Side-chain replacements in a nanobody against a yippee-like protein

The surface that this nanobody (VHH) covered on its target, Protein yippee-like from Brassicaceae, consisted of a short helix, neighbouring strands and a loop near the N-terminus. It offered tyrosine rings and aliphatic side chains for packing, and exposed backbone for hydrogen bonding. All structures and outcomes here were computed rather than measured, with each effect derived by comparing modelled interfaces.

Target sequence: MGESKTLPKYFYLISKKFVGASGAAFMFSQAMNVVVGPKIGRKLLTGSYVVEDVMCSKCGEKLGWKYVETFNLKQRYKEGMFVIEKLKLTKKY

Starting nanobody: QVQLVESGGGLVQPGGSLRLSCAASGFAGTILFMGWYRQAPGKQRELVARFFPRGGTYYADSVKGRFTISGDNAKNTVYLQMNSLKPEDTAVYYCNALIRSAVRGGALDQYWGQGTQVTVSS

Numbering is sequential along each chain, with no antibody scheme, and every replacement was in the binder. At the start, binder Phe33, Leu98 and Gln110 gathered around target Tyr77, binder Arg50 hydrogen-bonded to the nearby target backbone, and the tip of CDR2 met target Tyr12. This nanobody was the first working design, the one on which replacements were made and against which they were judged.

The first design changed Gly55 to Val and Gly56 to Trp in CDR2, and was predicted to bind much more weakly. The backbone of Gly55 had hydrogen-bonded to target Tyr12, which Gly56 only grazed. Replacing adjacent glycines adds bulk and restricts a loop, but the variant had no reliable modelled position on the target, so the cause remained unclear.

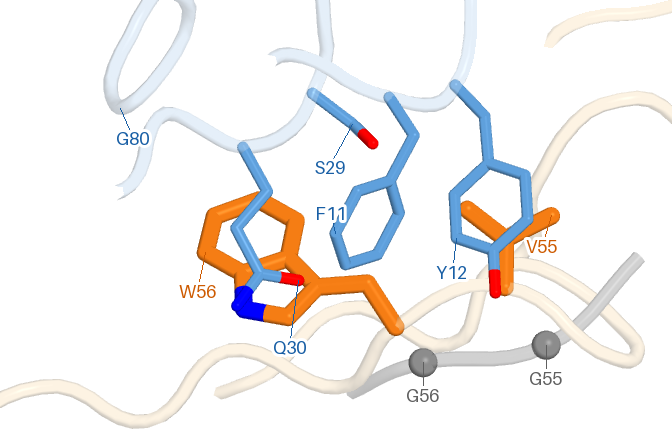
Gly55 to Val and Gly56 to Trp laid onto the earlier pose, with old side chains gray, new ones orange, and target residues including Phe11, Tyr12 and Gln30 blue. Each close-up shows one of several predicted models, with close polar atoms joined by dashes; the text goes by what most predictions agree on, which may be fewer bonds.

Pairing Gly56 to Trp with Leu108 to Ile in CDR3 was predicted to be damaging. Both positions had been peripheral, Gly56 beside target Tyr12 and Leu108 brushing target Ile14 and Ser15. Such faint contacts did not explain the loss, and the new complex was too uncertain to interpret.

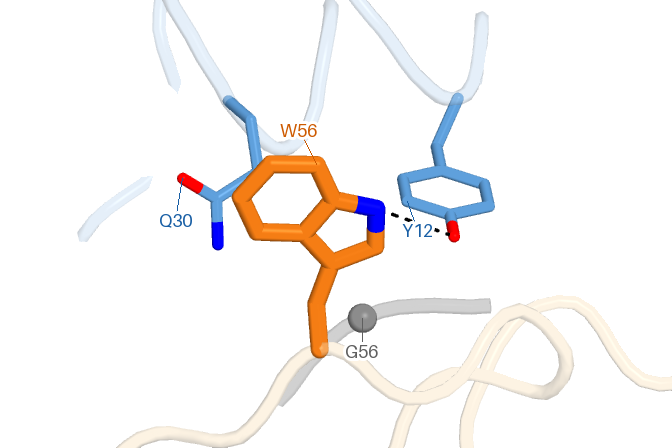
Gly56 to Trp beside target Tyr12 and Gln30.

A design with Phe33 to Ile, Gly55 to Ala, Leu98 to Gln and Arg100 to Leu was predicted to bind far more weakly. Phe33 in CDR1 had rested on target Tyr77 and Met81, and Leu98 in CDR3 on the same tyrosine. Gly55 had bonded to target Tyr12, while Arg100 scarcely reached target Leu13 and Ile14. No dependable pose emerged, but losing a ring and adding a polar amide may have weakened the hydrophobic cover over Tyr77.

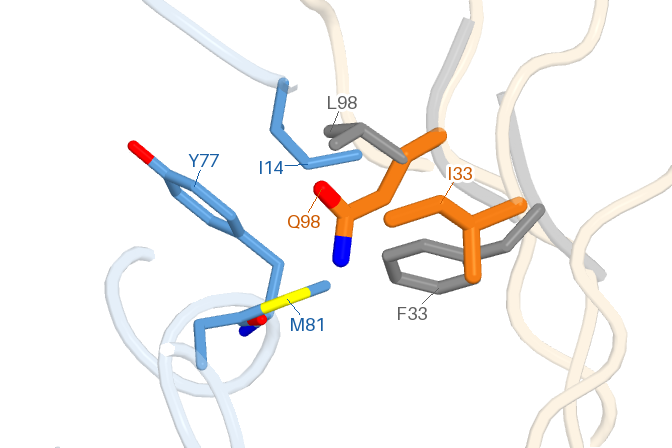
Phe33 to Ile and Leu98 to Gln laid onto the earlier pose, near target Ile14, Tyr77 and Met81.

Changing Phe33 to Trp and Phe52 to Leu was predicted to be severely damaging. The phenylalanines had shared target Met81, with Phe33 also against target Tyr77 and Phe52, in CDR2, against target Ser29. Both replacements stayed hydrophobic, which suggested that size and shape mattered here, although the variant could not be placed with confidence.

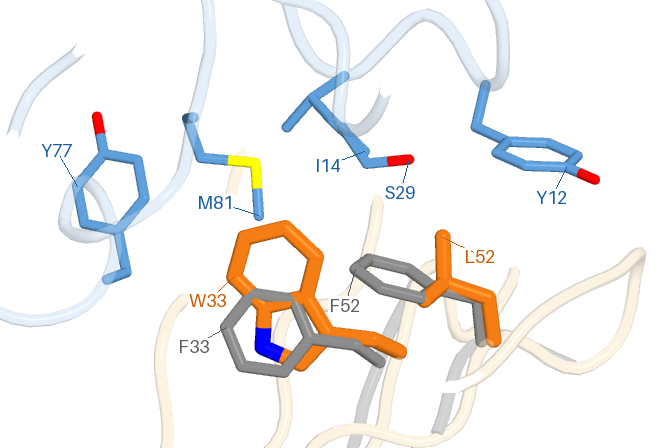
Phe33 to Trp and Phe52 to Leu near target Ser29, Tyr77 and Met81.

With Phe33 to Met and Gly55 to Gln, the nanobody was predicted to bind more weakly. A flexible methionine may have covered target Tyr77 and Met81 less well than a flat ring. However, the glycine that bonded to target Tyr12 had changed too, and no trustworthy complex was available to separate the effects.

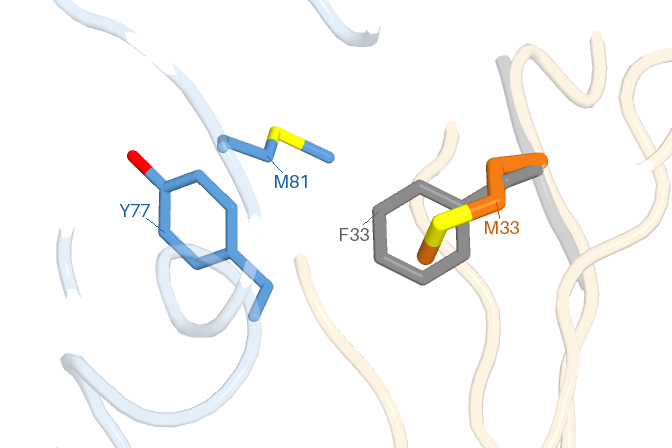
Phe33 to Met beside target Tyr77 and Met81.

The combination of Leu32 to Phe, Arg50 to Gln, Gly56 to Glu and Leu108 to Met was predicted to be damaging. Of the original residues, only Arg50 in CDR2 had been closely engaged, hydrogen-bonding to the backbone of target Arg76, Tyr77 and Glu79. Glutamine is shorter and neutral and probably could not span that stretch, though the new contacts were unresolved.

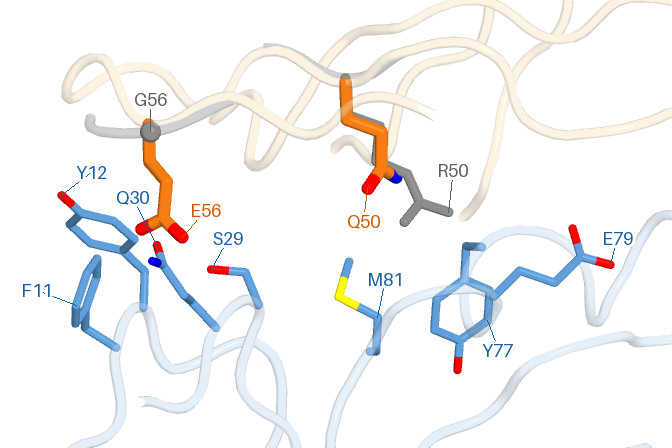
Arg50 to Gln and Gly56 to Glu laid onto the earlier pose, near target Tyr12, Gln30, Tyr77 and Glu79.

Another design took Gly56 to Thr and Leu98 to Arg, and was predicted to bind more weakly. Gly56 had hardly met target Tyr12, whereas Leu98 had lain against target Tyr77. The variant's placement was uncertain, but putting a charge into that hydrophobic contact was a plausible cost.

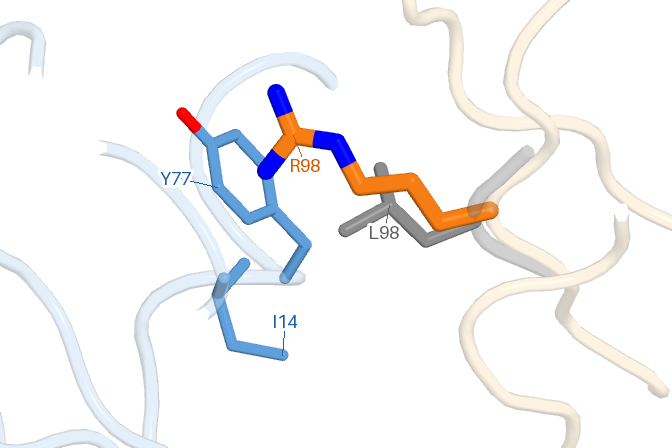
Leu98 to Arg laid onto the earlier pose, beside target Ile14 and Tyr77.

Gly56 to Trp together with Gln110 to Phe gave a design predicted to bind much more tightly. Where the glycine had offered almost nothing, Trp56 lay against target Tyr12, Ser29 and Gln30 and hydrogen-bonded to Gln30. In CDR3, Gln110 had touched target Tyr77 and bonded to the backbone of target Leu73, Lys74 and Tyr77. Phe110 gave up those bonds and packed against target Lys74, Arg76 and Tyr77, whose long aliphatic stems and ring can suit an aromatic neighbour.

Elsewhere, binder Leu108 settled onto target Tyr77, the backbone of binder Gly105 bonded to target Lys17, and framework Trp112 bonded to the backbone of target Leu73. Trp56 had already appeared in designs predicted to be weaker, so its value may have depended on its partner, but neither replacement was tested alone. Both were carried forward in the new working design.

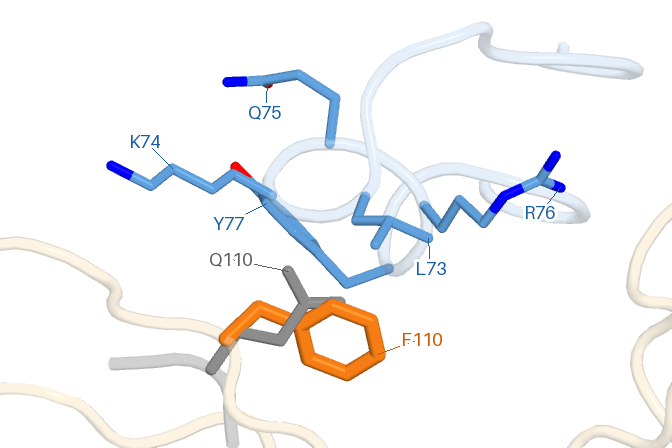
Gln110 to Phe among target Leu73, Lys74, Arg76 and Tyr77.

Changing Phe52 to Tyr and Arg54 to Lys was predicted to be strongly damaging. Phe52 had contacted target Ser29, and Arg54 had leaned on target Tyr12. The added hydroxyl may have lacked room, or lysine may have been a poor substitute for arginine's flat guanidinium beside a ring. Without a reliable pose, neither idea could be checked.

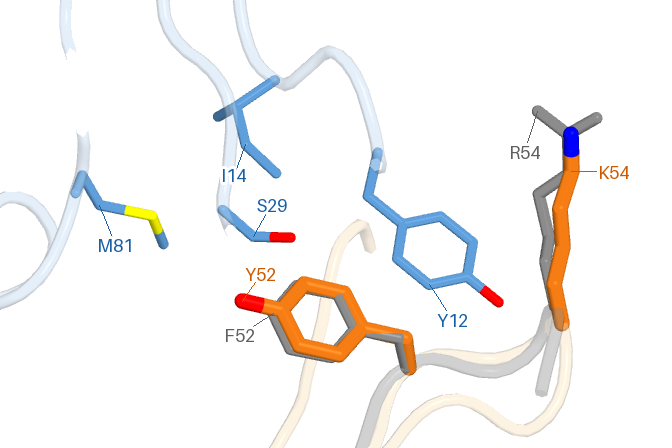
Phe52 to Tyr and Arg54 to Lys laid onto the earlier pose, near target Tyr12, Ser29 and Met81.

The combination of Gly55 to Val, Thr57 to Asn, Ala107 to Glu and Asp109 to Glu was predicted to be advantageous. None of these positions had held a steady target contact in the working design, and afterwards only Val55 did, nestling against target Phe11, Tyr12 and Gln30. Binder Pro53 also met target Tyr12, while Trp56 traded target Ser29 for Phe11 and bonded through its own backbone to target Gln30. The bond from binder Gly105 to target Lys17 was lost.

Closer hydrophobic packing of CDR2 was the likeliest explanation, although valine's share was not isolated. Val55 and Trp56 had been predicted to be very damaging in the starting nanobody, so their effect apparently depended on the surrounding sequence. All four replacements joined the working design.

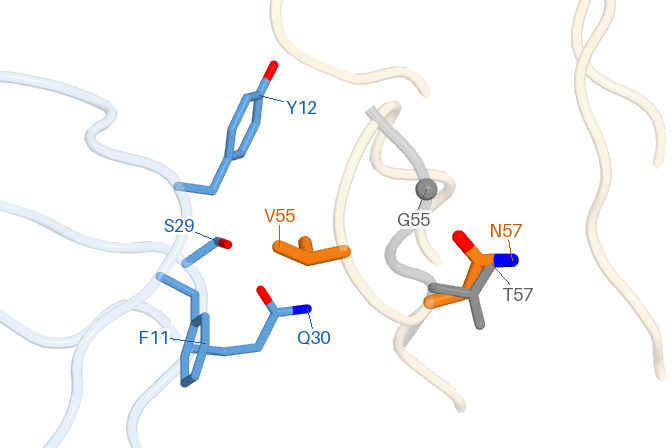
Gly55 to Val and Thr57 to Asn, with the old binder laid onto the new pose, near target Phe11, Tyr12, Ser29 and Gln30.

A design with Ile31 to Leu, Phe33 to Gly, Arg50 to Gln and Pro53 to Arg was predicted to bind far more weakly. The nanobody sat differently, with Gln50 bonding to the backbone of target Lys39, Arg53 forming a salt bridge with target Glu69, and neither Leu31 nor Gly33 in lasting contact. Removing both the ring and the arginine that held target Tyr77 probably undermined the original arrangement.

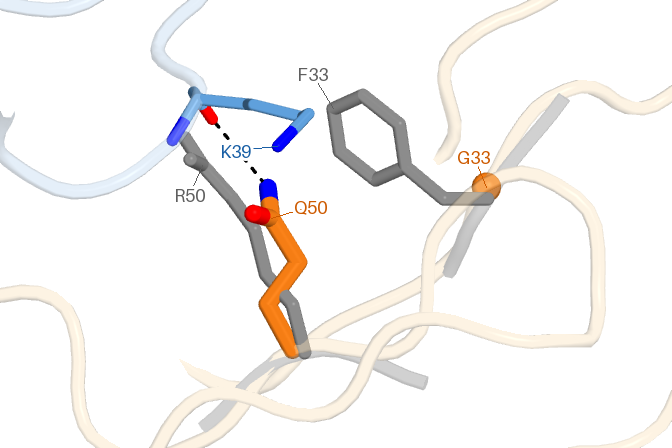
Arg50 to Gln and Phe33 to Gly, with the old binder laid onto the new pose and target Lys39 drawn.

Phe33 to Leu with Arg50 to Lys was predicted to be severely damaging. Leu33 lost target Tyr77 and only skimmed Met81. Lys50 still bonded to the backbone of target Tyr77 and Glu79, but no longer to Arg76. Further along CDR2, Val55 left target Gln30, and Trp56 lost both its backbone bond to Gln30 and its packing against target Met32. Preserving hydrophobicity and charge was apparently not enough without the original shapes.

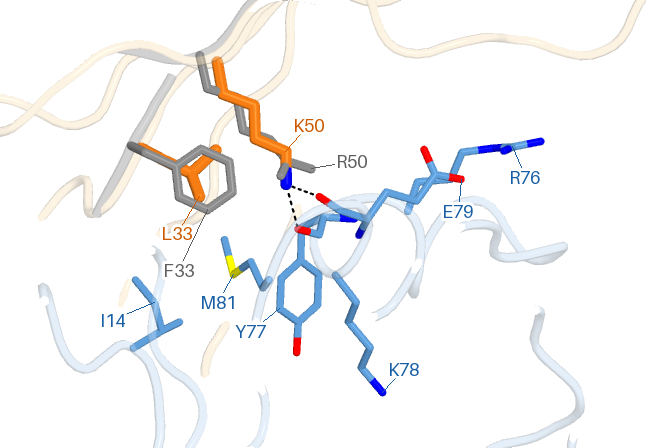
Arg50 to Lys and Phe33 to Leu near target Arg76, Tyr77, Glu79 and Met81.

With Leu32 to Phe, Phe33 to Glu, Phe52 to Met and Phe110 to Met, the nanobody was predicted to bind much more weakly. The backbone of Leu32 had bonded to target Tyr12, and the outgoing phenylalanines had covered a band from target Tyr12 across Met81 to the helix. No convincing complex was modelled, but removing those rings and introducing a carboxylate near target Tyr77 and Met81 probably disrupted the hydrophobic centre.

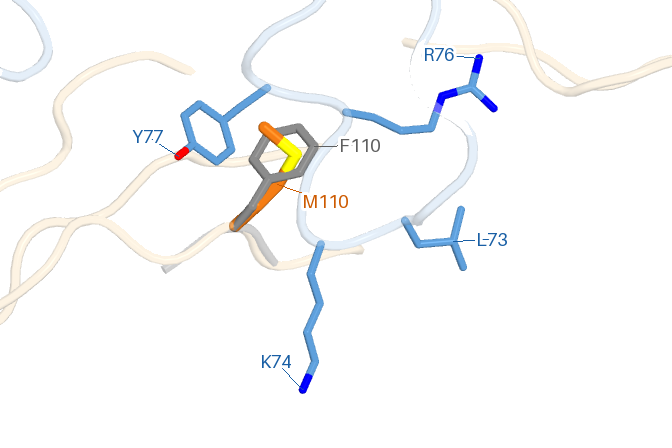
Phe110 to Met laid onto the earlier pose, among target Leu73, Lys74, Arg76 and Tyr77.

Changing Val55 to Asp and Leu98 to Ile was predicted to be highly damaging. Val55 had fitted against target Phe11, Tyr12 and Gln30, where aspartate would be costly to strip of water. Isoleucine branches closer to the backbone than leucine and may have fitted target Tyr77 less well. The pose was uncertain, and either change could have been responsible.

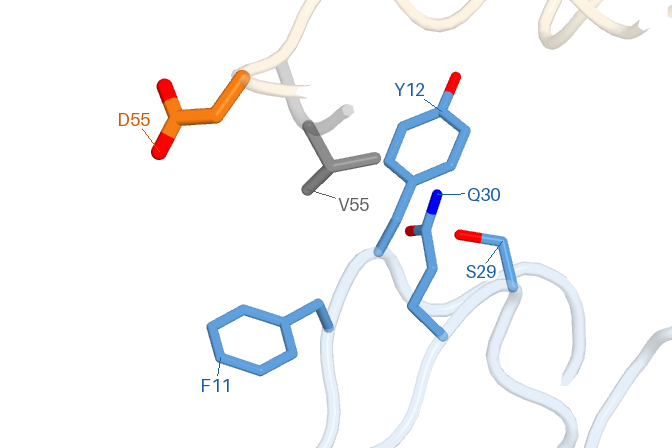
Val55 to Asp laid onto the earlier pose, near target Phe11, Tyr12, Ser29 and Gln30.

Phe52 to Thr, Trp56 to Phe, Leu108 to His and Phe110 to Glu gave a design predicted to bind far more weakly. The CDR2 replacements shrank side chains that had covered the target strands, including Phe11, Ser29 and Met32. Those in CDR3 made two hydrophobic neighbours of target Tyr77 polar. Packing plausibly suffered in both regions, although the new contacts could not be established.

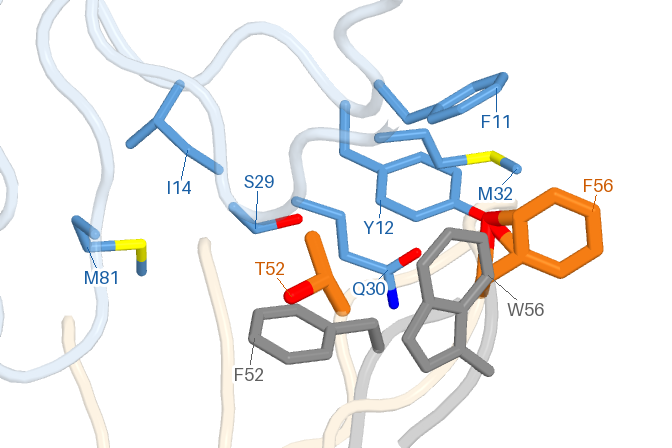
Trp56 to Phe and Phe52 to Thr near target Phe11, Tyr12, Ser29, Gln30, Met32 and Met81.

The combination of Ile31 to Phe, Phe52 to Met, Val55 to Ala and Trp56 to Gly was predicted to be strongly damaging. Phe31 found no steady partner, Met52 merely brushed target Ser29, Ala55 kept only target Tyr12, and Gly56 scarcely reached target Gln30. Binder Leu32 and Pro53 also lost their hold on Tyr12, suggesting that the slimmer CDR2 no longer filled this surface.

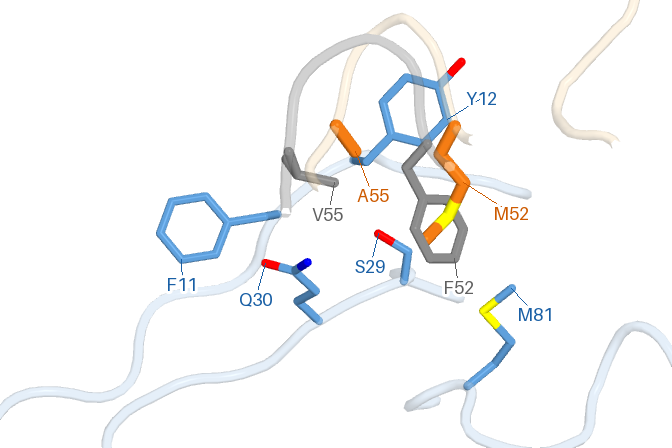
Val55 to Ala and Phe52 to Met near target Phe11, Tyr12, Ser29, Gln30 and Met81.

The best design overall carried Gly55 to Val, Gly56 to Trp, Thr57 to Asn, Ala107 to Glu, Asp109 to Glu and Gln110 to Phe. It was predicted to bind much more tightly than the starting nanobody, and its interface was modelled with confidence.

Final nanobody: QVQLVESGGGLVQPGGSLRLSCAASGFAGTILFMGWYRQAPGKQRELVARFFPRVWNYYADSVKGRFTISGDNAKNTVYLQMNSLKPEDTAVYYCNALIRSAVRGGELEFYWGQGTQVTVSS

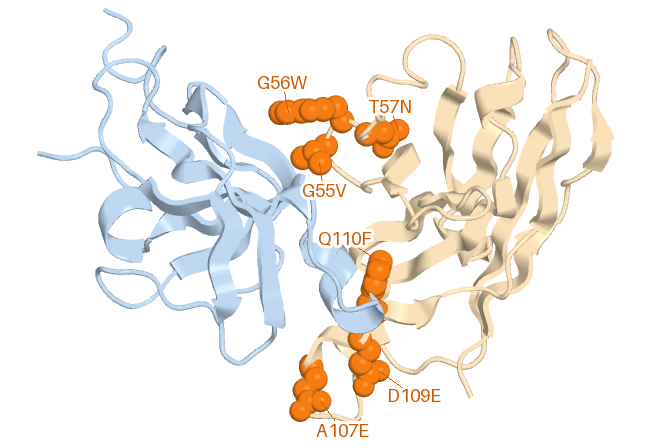
The whole final complex, with the target pale blue, the binder pale orange and side chains that differ from the start as orange spheres.

The predictions favored a binder that surrounded target Tyr77 with aromatic and aliphatic side chains: Phe33, Leu98, Leu108 and Phe110. Beside them, binder Arg50 supplied the reach and hydrogen-bond donors for the target backbone at the end of the helix, while framework Tyr37, Arg45 and Trp112 held target Leu73 and Arg76. Over target Tyr12 and the strands, the predictions favored a well-filled hydrophobic CDR2, with Phe52, Pro53, a compact Val55 and a broad Trp56. The last two appeared in improved designs only alongside Phe110, and binder positions 57, 107 and 109 made no steady contact.

Because replacements always came in groups, the preference at any one position remained an inference. Still, every design that altered binder Phe33, Arg50, Phe52 or Leu98 was predicted to bind more weakly, even when the change was conservative. The predictions favored keeping those residues, and avoiding both a smaller CDR2 tip and charged side chains at binder packing positions 33, 55, 98 and 110.